The target was a DUF11 domain-containing protein from Psychrobacter, possibly a single domain of it.

Target sequence: MKGFNILRTALLASLASVFLLNTAYADEALKMELTANKVVKNSEGKISYLPVRTAPKGTVIQYKATYSNTINENINDLAVTLPIPANMTFNGEVSPASAQGSIDGKNYADMPLMRKVDGKMVKIPFSEYRTLRWNIKLLPANKSAAVALNTIVD

Starting nanobody (VHH), numbered sequentially along the chain: DVQLVESGGGLVQAGGSLGLSCAASGTTSRFYDVGWYRQAPGKQREMVATSDFGGFINYADSAKGRFTISRDNAKNTVYLQMNSLKPEDTAVYYCNYRPFNLGGPIKDYWGQGTQVTVSS

A model of the two together, with the target as the first chain:
């Protein structure tokens, strides 16, 4: 019965979207985990991630949010944002690549962000970015999805 | 709407210790950036310590080894323990709260500030 499932999915997606737009939400349909890890590249170019609580200036830190769908229904069109923490500079690296950026947390556009200066379009430096946003088209029942951005310690 | 109240400021002798606290009302979220900033007369406001949503802590060079930021999410309170105080630490100390909003605008909240005076 596709109409029945669509109706239930739409209602749950609406509830999940409302909660996600207002606050991170661990007790209902969607569980969120947030981490900060040092990005390490070995001599062969392989990337690994080390949990850290502090690091010197210039260290690359990944901020990652993992969203877990805890119900037996799909979540559609999940909008998620990650702010760039104070005293960090975005380095342009994101996962998934489909992120939109913002310099004010209100107006989002595809990266690289551009501004008009004397009639010419100029790239906005990453140091002005304040938030990134993703739209996750589908988060299947009982599955997880993650978004991440990399920063440099100021 | 979030409101922040700092407390714990006062007059202290050089070499002494002081504990600041900042109580937040109007939110129960544990996913937020918090920080302590200070402003001395005639100076720009500067970062002292931050604790971000990922658990990463950053200290200004002038604070490292002397100051400790911590938080009690159950009480919505953030602390700054200041040890080995110097006259140069004299300033108004402000707490900053930046909520982690999924899909919402970035918003900074600031307290009214608490005066710390370190006498020589």
């Amino acid at each position: 019965m596709k109409g029945f499932n669509i109706l239930r999915t739409a209602l749950l997606a609406s509830l999940a979207s409302v909660f996600l737009l207002n606050t991170a939400y661990a007790d209902e349909a969607l569980k969120m985990e947030l981490t900060a890890n040092k990005v390490v590249k070995n001599s062969e170019g392989k990337i690994s991630y080390l949990p850290v609580r502090t690091a010197p200036k210039g260290t690359v830190i990944q901020y990652k949010a993992t969203y877990s769908n805890t119900i037996n229904e799909n979540i559609n069109d999940l909008a998620v944002t990650l702010p760039i923490p104070a005293n960090m500079t975005f380095n342009g690296e994101v996962s998934p690549a489909s992120a939109q950026g913002s310099i004010d947390g209100k107006n989002y556009a595809d990266m690289p962000l551009m501004r008009k200066v004397d009639g010419k379009m100029v790239k906005i430096p990453f140091s002005e970015y304040r938030t990134l946003r993703w739209n996750i088209k589908l988060l299947p029942a009982n599955k997880s999805a993650a978004v991440a951005l990399n920063t440099i310690v100021d | 709407d979030v409101q922040l109240v700092e407390s714990g400021g006062g007059l202290v002798q050089a070499g002494g210790s002081l504990g600041l606290s900042c109580a937040a009302s109007g939110t129960t979220s544990r996913f937020y950036d918090v920080g302590w900033y200070r402003q001395a007369p005639g100076k720009q406001r500067e970062m002292v310590a931050t604790s971000d949503f990922g658990g990463f802590i950053n200290y200004a060079d002038s604070a490292k080894g002397r100051f400790t930021i911590s938080r009690d999410n159950a009480k919505n309170t953030v602390y700054l323990q200041m040890n080995s105080l110097k006259p140069e630490d004299t300033a108004v100390y402000y707490c900053n709260y930046r909520p982690f909003n999924l899909g919402g605008p970035i918003k900074d909240y600031w307290g009214q500030g608490t005066q710390v005076t370190v006498s020589s």

All structures and binding outcomes described here were computed by a predictive model rather than measured.

The first round combined Asp52→Glu in the binder's CDR2 with Leu102→Ile in CDR3. Asp52 hydrogen-bonded to the target's Tyr63 and lay against Pro85, while Leu102 touched the target's Tyr67. Given both substitutions, the binder was predicted to bind far worse than the starting design, and no reliable complex emerged. The longer glutamate may have misplaced the hydrogen bond, but either change could have been responsible.

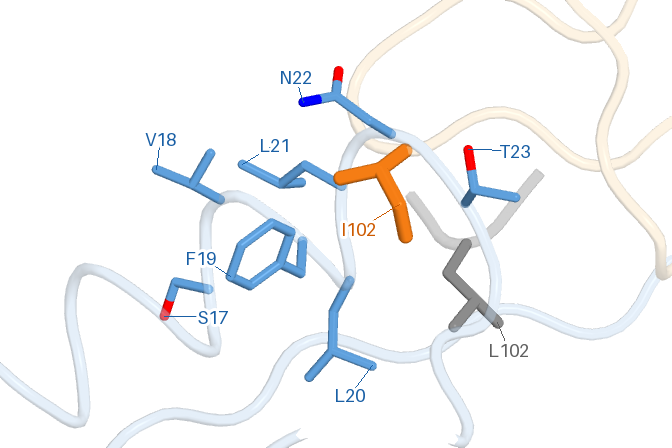
Leu102→Ile overlaid on the earlier pose near target residues Ser17 to Thr23, with the old side chain gray, the new one orange and the target's residues blue. The close-ups each come from a single predicted structure, whose polar contacts are dashed; the discussion ignores those that don't recur across predictions.

Round 2 paired Arg98→Val with Phe100→Trp in CDR3. Arg98 grazed the target's Ile84 and Ala86, and Phe100 rested on its Met32, Leu34, Leu82 and Pro83. The pair fell far behind the starting design in the prediction, and its placement was uncertain. Tryptophan may have been too bulky, although the loss of arginine could equally have mattered.

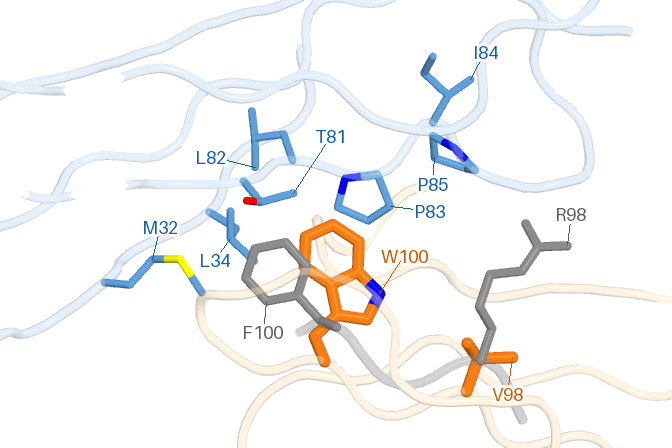
Phe100→Trp and Arg98→Val with the target's Met32, Leu34 and Thr81 to Pro85.

Round 3 introduced Phe31→Arg in CDR1, where the ring lay against the target's Met32 and Leu34. This likely made the nanobody a much looser binder than the starting design. No dependable pose was found, plausibly because a charged group suited these nonpolar neighbours poorly.

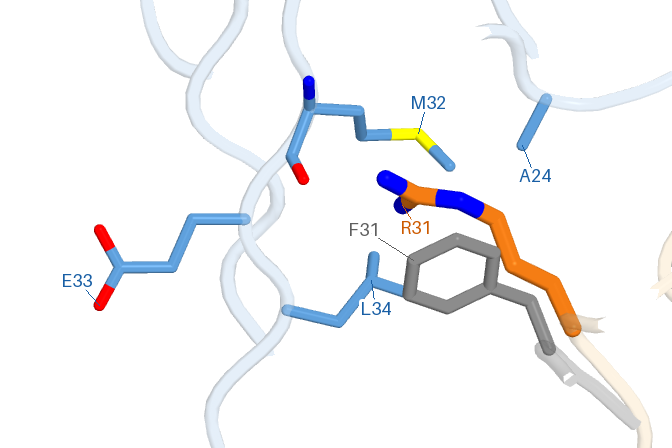
Phe31→Arg overlaid on the earlier pose beside the target's Met32, Glu33 and Leu34.

Round 4 tried Gly54→Leu in CDR2, where glycine only brushed the target's Thr35, Ala36 and Tyr63. With leucine, the binder was expected to bind far worse than the starting design and could not be placed with confidence. The branched side chain probably needed more room than was available.

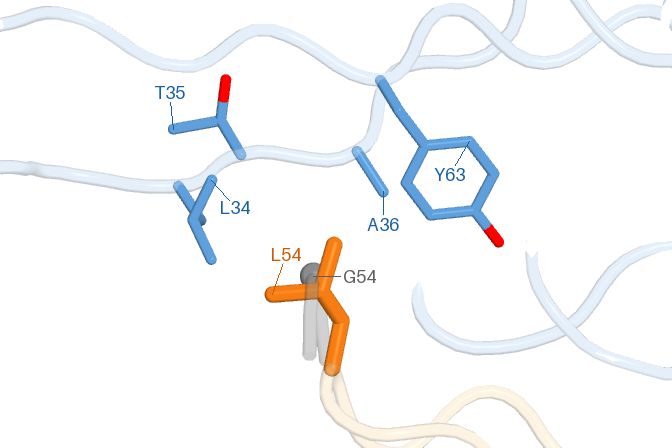
Gly54→Leu with the target's Leu34, Thr35, Ala36 and Tyr63.

Round 5 altered the same lightly touching glycine with Gly54→Ala. This variant was predicted to outperform the starting design and became the best design so far. Alanine nestled against the target's Leu34, Thr35, Ala36 and Tyr63, and the binder's Phe56 gained contact with Ala36. A methyl group apparently filled a gap too small for leucine.

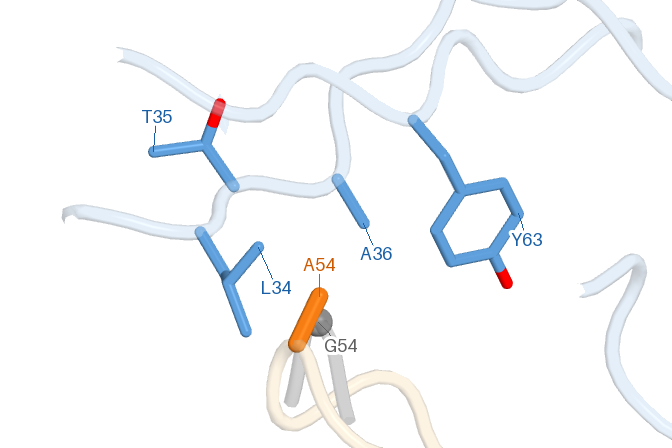
Gly54→Ala with the target's Leu34, Thr35, Ala36 and Tyr63.

Round 6, building on Ala54, made Phe56→Tyr in CDR2. The phenylalanine sat among the target's Ala36, Val52, Arg53, Thr54, Ala55, Ile61, Met88 and Val153. Tyrosine likely made a far looser binder than the best design so far, with no credible pose. This largely nonpolar pocket may have offered its hydroxyl neither space nor a hydrogen-bond partner.

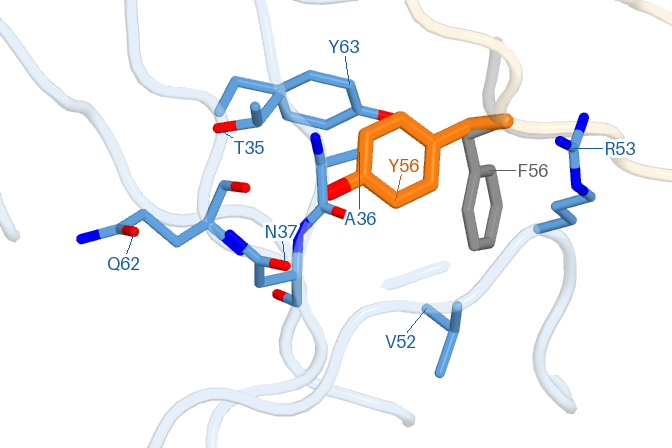
Phe56→Tyr overlaid on the earlier pose near the target's Ala36, Val52, Arg53 and Tyr63.

Round 7 tested Phe100→Glu, at a CDR3 position then touching the target's Leu34 and Pro83. Given glutamate, the binder was predicted to bind far worse than the best design so far, and its position was unresolved. Pressing a carboxylate against hydrophobic residues would cost it hydration with little in return.

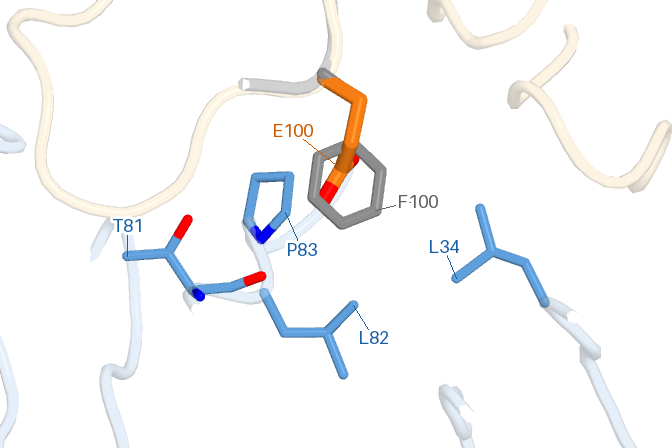
Phe100→Glu overlaid on the earlier pose beside the target's Leu34, Thr81, Leu82 and Pro83.

Round 8 placed Phe56→Pro in the pocket lined by the target's Val52, Ile61 and Met88. Its predicted standing was far below the best design so far, and no convincing complex formed. Proline would fill little of the pocket and might also distort CDR2 beside the binder's Ile57, whose backbone hydrogen-bonded to that of the target's Arg53.

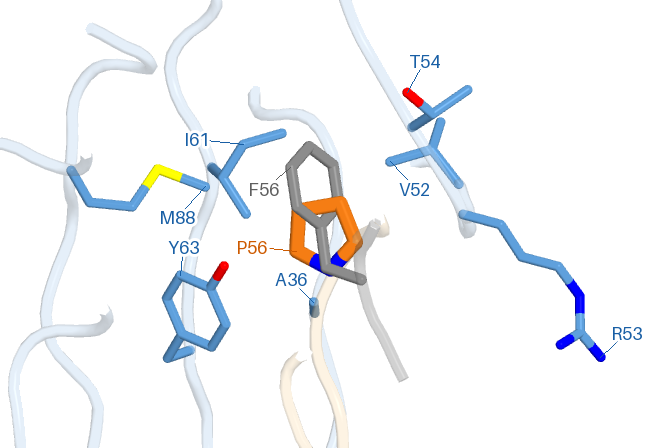
Phe56→Pro overlaid on the earlier pose among the target's Ala36, Val52, Ile61 and Met88.

Round 9 replaced the same pocket-filling ring through Phe56→Lys. This likely loosened binding greatly relative to the best design so far, leaving no trustworthy pose. Lysine had the length to enter, but would presumably have buried a charge without reproducing the ring's broad surface.

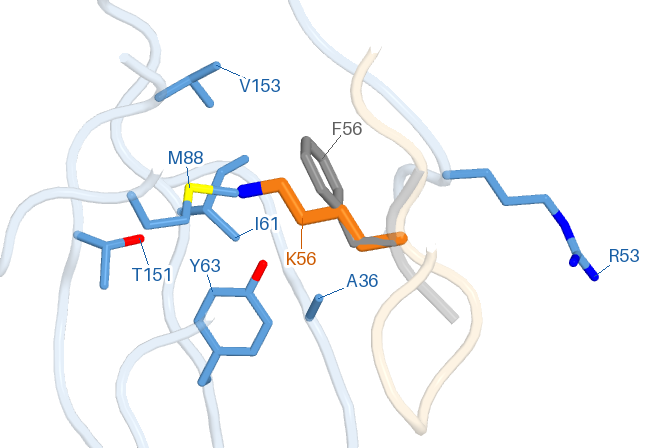
Phe56→Lys overlaid on the earlier pose among the target's Ala36, Arg53, Ile61, Met88 and Val153.

Round 10 joined Phe56→Tyr with Phe100→Asn, altering both the ring in that pocket and the ring on the target's Leu34 and Pro83. With both, the binder was expected to bind far worse than the best design so far and lacked a reliable pose. Tyr56 alone had done the same, so little could be learned about asparagine.

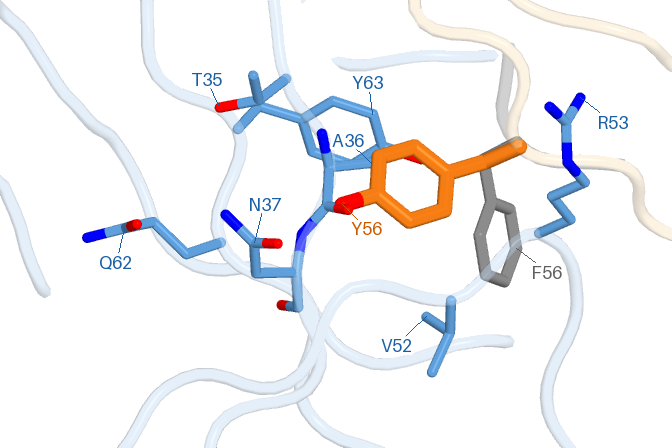
Phe56→Tyr, from the double variant, overlaid on the earlier pose near the target's Ala36, Val52, Arg53 and Tyr63.

Round 11 made Phe31→Ile at the CDR1 contact with the target's Met32 and Leu34. The variant was predicted to outperform the best design so far and took its place. Isoleucine kept the contact with Met32 and exchanged Leu34 for Pro83. Taken with the arginine result, this suggested that the position needed hydrophobic character but not an aromatic ring.

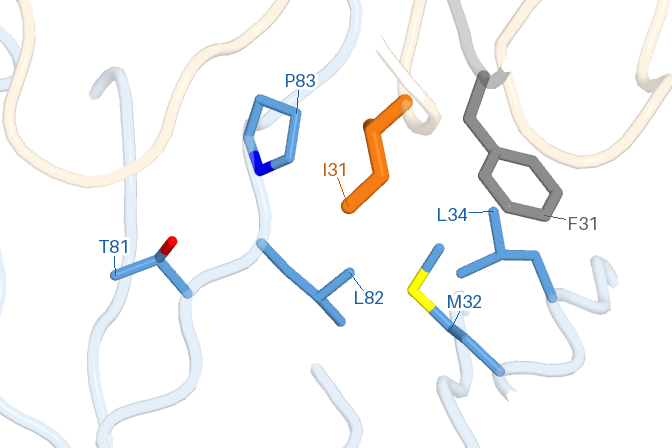
Phe31→Ile with the target's Met32, Leu34 and Thr81 to Pro83.

Round 12, on the design carrying Ile31 and Ala54, combined Phe53→Leu and Phe56→Ile in CDR2. Phe53 lay against the target's Leu34, Tyr63, Leu82, Pro83 and Pro85, while Phe56 occupied its pocket and now also touched Tyr63. The pair likely made a much looser binder than the best design so far, with no settled placement. Smaller aliphatic side chains may have left cavities, though their separate effects were unknown.

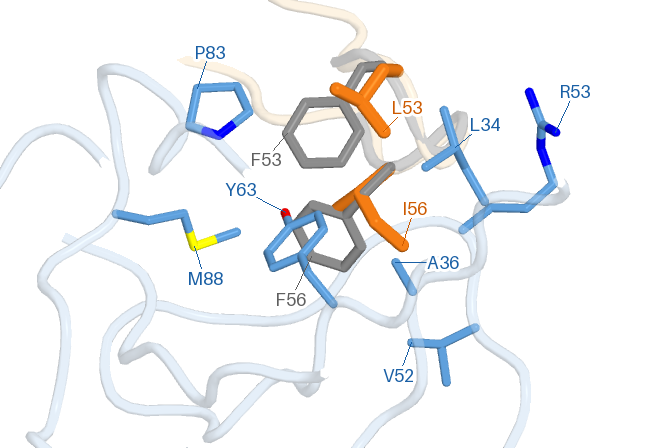
Phe53→Leu and Phe56→Ile overlaid on the earlier pose with the target's Leu34, Val52, Tyr63, Pro83 and Met88.

Round 13 paired Arg30→Ser in CDR1 with Phe100→Tyr in CDR3. Arg30 hydrogen-bonded to the backbone of the target's Leu30 and touched Met32, while Phe100 now contacted the target's Thr81, Pro83 and Thr131. Given both, the binder was predicted to bind better, and it became the best design so far. Ser30 merely grazed the target's Asn5, and Tyr100 retained only Pro83. The binder's Ile31 also lost contact with Pro83, and its Ala54 with Ala36. These thinner contacts did not explain the gain, and neither substitution could be credited alone.

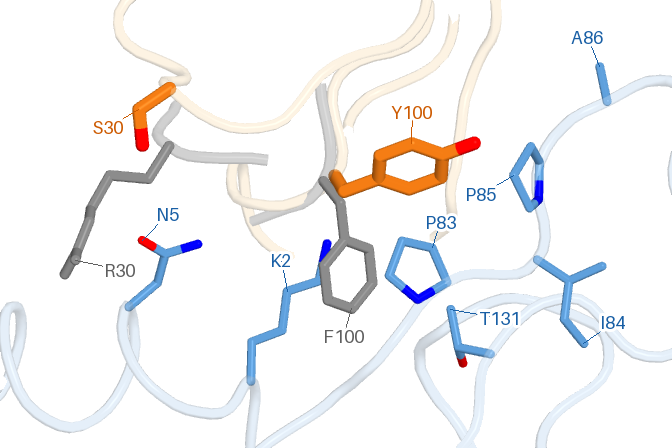
Arg30→Ser and Phe100→Tyr with the target's Asn5, Pro83 to Ala86 and Thr131.

Round 14, with Ser30 and Tyr100 retained, introduced Asp33→Met in CDR1, where aspartate lightly touched the target's Pro85 and Ala86. It was predicted to underperform the best design so far. Methionine settled against Ala86 and the pose shifted. The binder's Ala54 regained the target's Ala36, while Tyr100 reached Met32 and hydrogen-bonded to the Thr81 backbone. However, the binder's Pro105 left the target's Lys106, and its Ile106 lost both contact with Arg130 and a backbone hydrogen bond to Asp104. These CDR3 losses may have outweighed the gains.

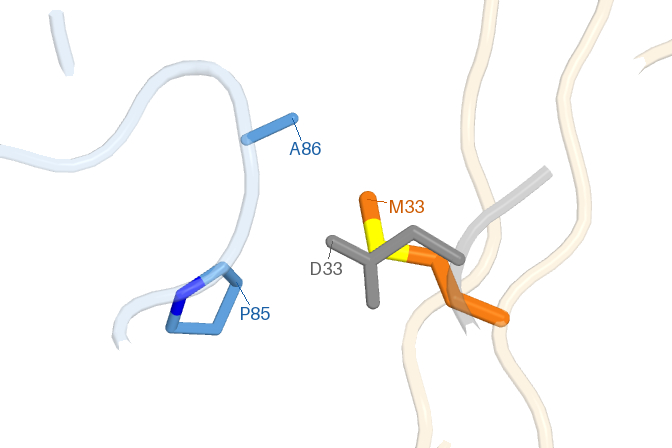
Asp33→Met with the target's Pro85 and Ala86.

Round 15 tested Ile106→Lys in CDR3. The isoleucine lay against the target's Asp104, Gly105 and Arg130, with a backbone hydrogen bond to Asp104. Lysine likely made a looser binder than the best design so far. It held no lasting contact, and in the shifted pose the binder's Pro105 lost the target's Lys106, although Ala54 regained Ala36. Lost packing, perhaps with repulsion from the target's Arg130 and Lys106, was a plausible cause.

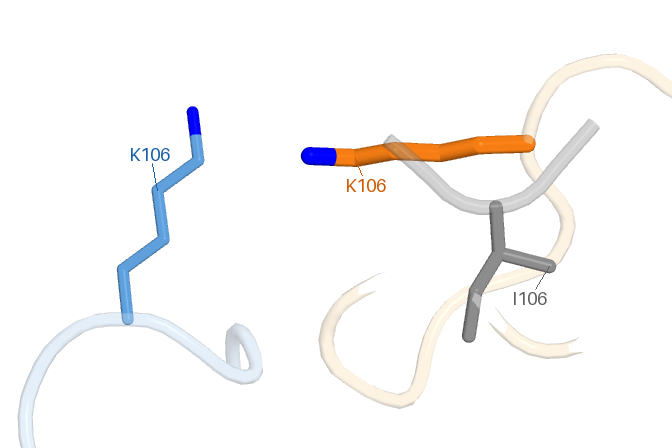
The binder's Ile106→Lys near the target's Lys106, with the old binder overlaid on the new pose.

Round 16 made Asn58→Leu in CDR2, where asparagine skimmed the target's Ala86, Asn87, Met88 and Val153. With leucine, the binder was expected to bind about as well as the best design so far, so Asn58 stayed. Leucine rested on Asn87 and Val153, and the binder's Tyr37 gained a hydrogen bond to Asn87. The added contacts brought no evident benefit, suggesting a tolerant position.

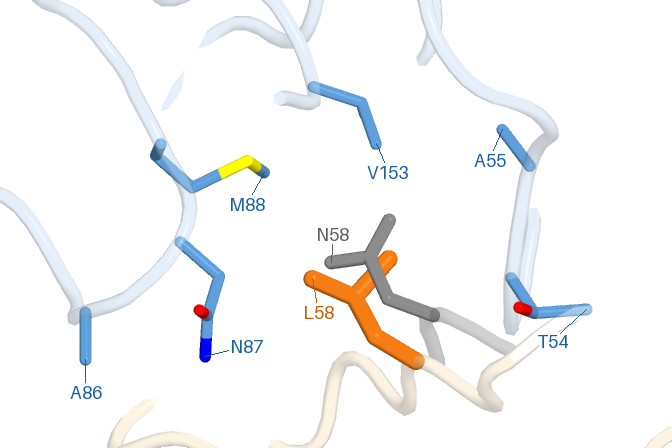
Asn58→Leu with the target's Thr54, Ala55, Ala86 to Met88 and Val153.

Round 17 combined Phe53→Met and Ala54→Glu in CDR2. Phe53 lay on the target's Leu34, Tyr63, Leu82, Pro83 and Pro85, and Ala54 on its Leu34, Thr35 and Tyr63. The pair stood far below the best design so far in the prediction and yielded no dependable complex. Glutamate may have crowded the space that had not accepted leucine, but the loss of the ring could also have contributed.

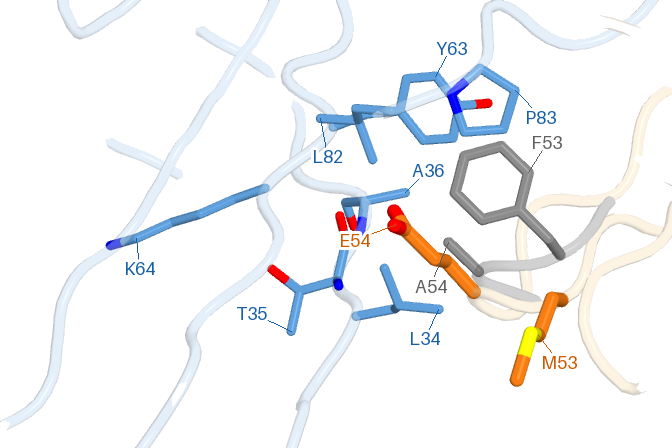
Phe53→Met and Ala54→Glu overlaid on the earlier pose with the target's Leu34 to Ala36, Tyr63, Leu82 and Pro83.

The best design overall was that of round 13, carrying Arg30→Ser, Phe31→Ile, Gly54→Ala and Phe100→Tyr. It was predicted to bind far better than the starting design, with a confidently modelled interface.

Its sequence was: DVQLVESGGGLVQAGGSLGLSCAASGTTSSIYDVGWYRQAPGKQREMVATSDFAGFINYADSAKGRFTISRDNAKNTVYLQMNSLKPEDTAVYYCNYRPYNLGGPIKDYWGQGTQVTVSS

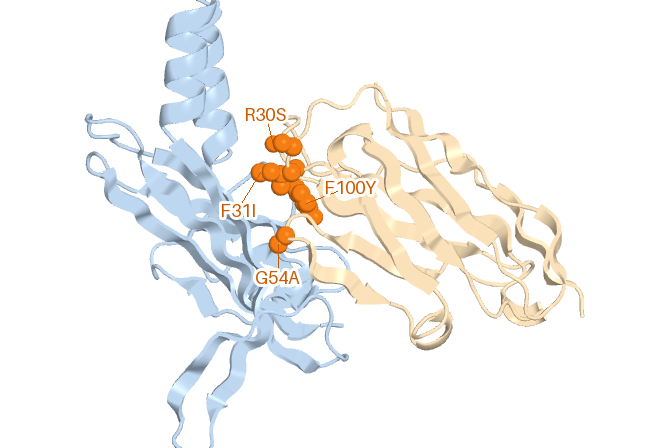
The whole final complex, with the target pale blue, the binder pale orange and the side chains differing from the start shown as orange spheres.

Overall, the predictions favored an interface centred on the binder's CDR2. They preferred phenylalanine at position 56, in the target's Val52, Ile61 and Met88 pocket, and alanine at 54, against the target's Leu34, Thr35 and Tyr63. The binder's Phe53 and Asp52 also met Tyr63 and appeared worth keeping, although they were only changed alongside other residues. The binder's Ile57 supplied a backbone pairing with the target's Arg53.

Around this core, the predictions favored a compact hydrophobic residue at binder position 31, against the target's Met32, and an aromatic one at 100, against its Pro83, where tyrosine was tested only together with Ser30. They also favored keeping the binder's Asp33 and Ile106, with CDR3 lying against the target's Asp104 to Lys106 and Arg130, while position 58 accepted asparagine or leucine. They disfavored charged replacements at binder positions 31, 56, 100 and 106, bulk at 54, and proline or even an added hydroxyl at 56.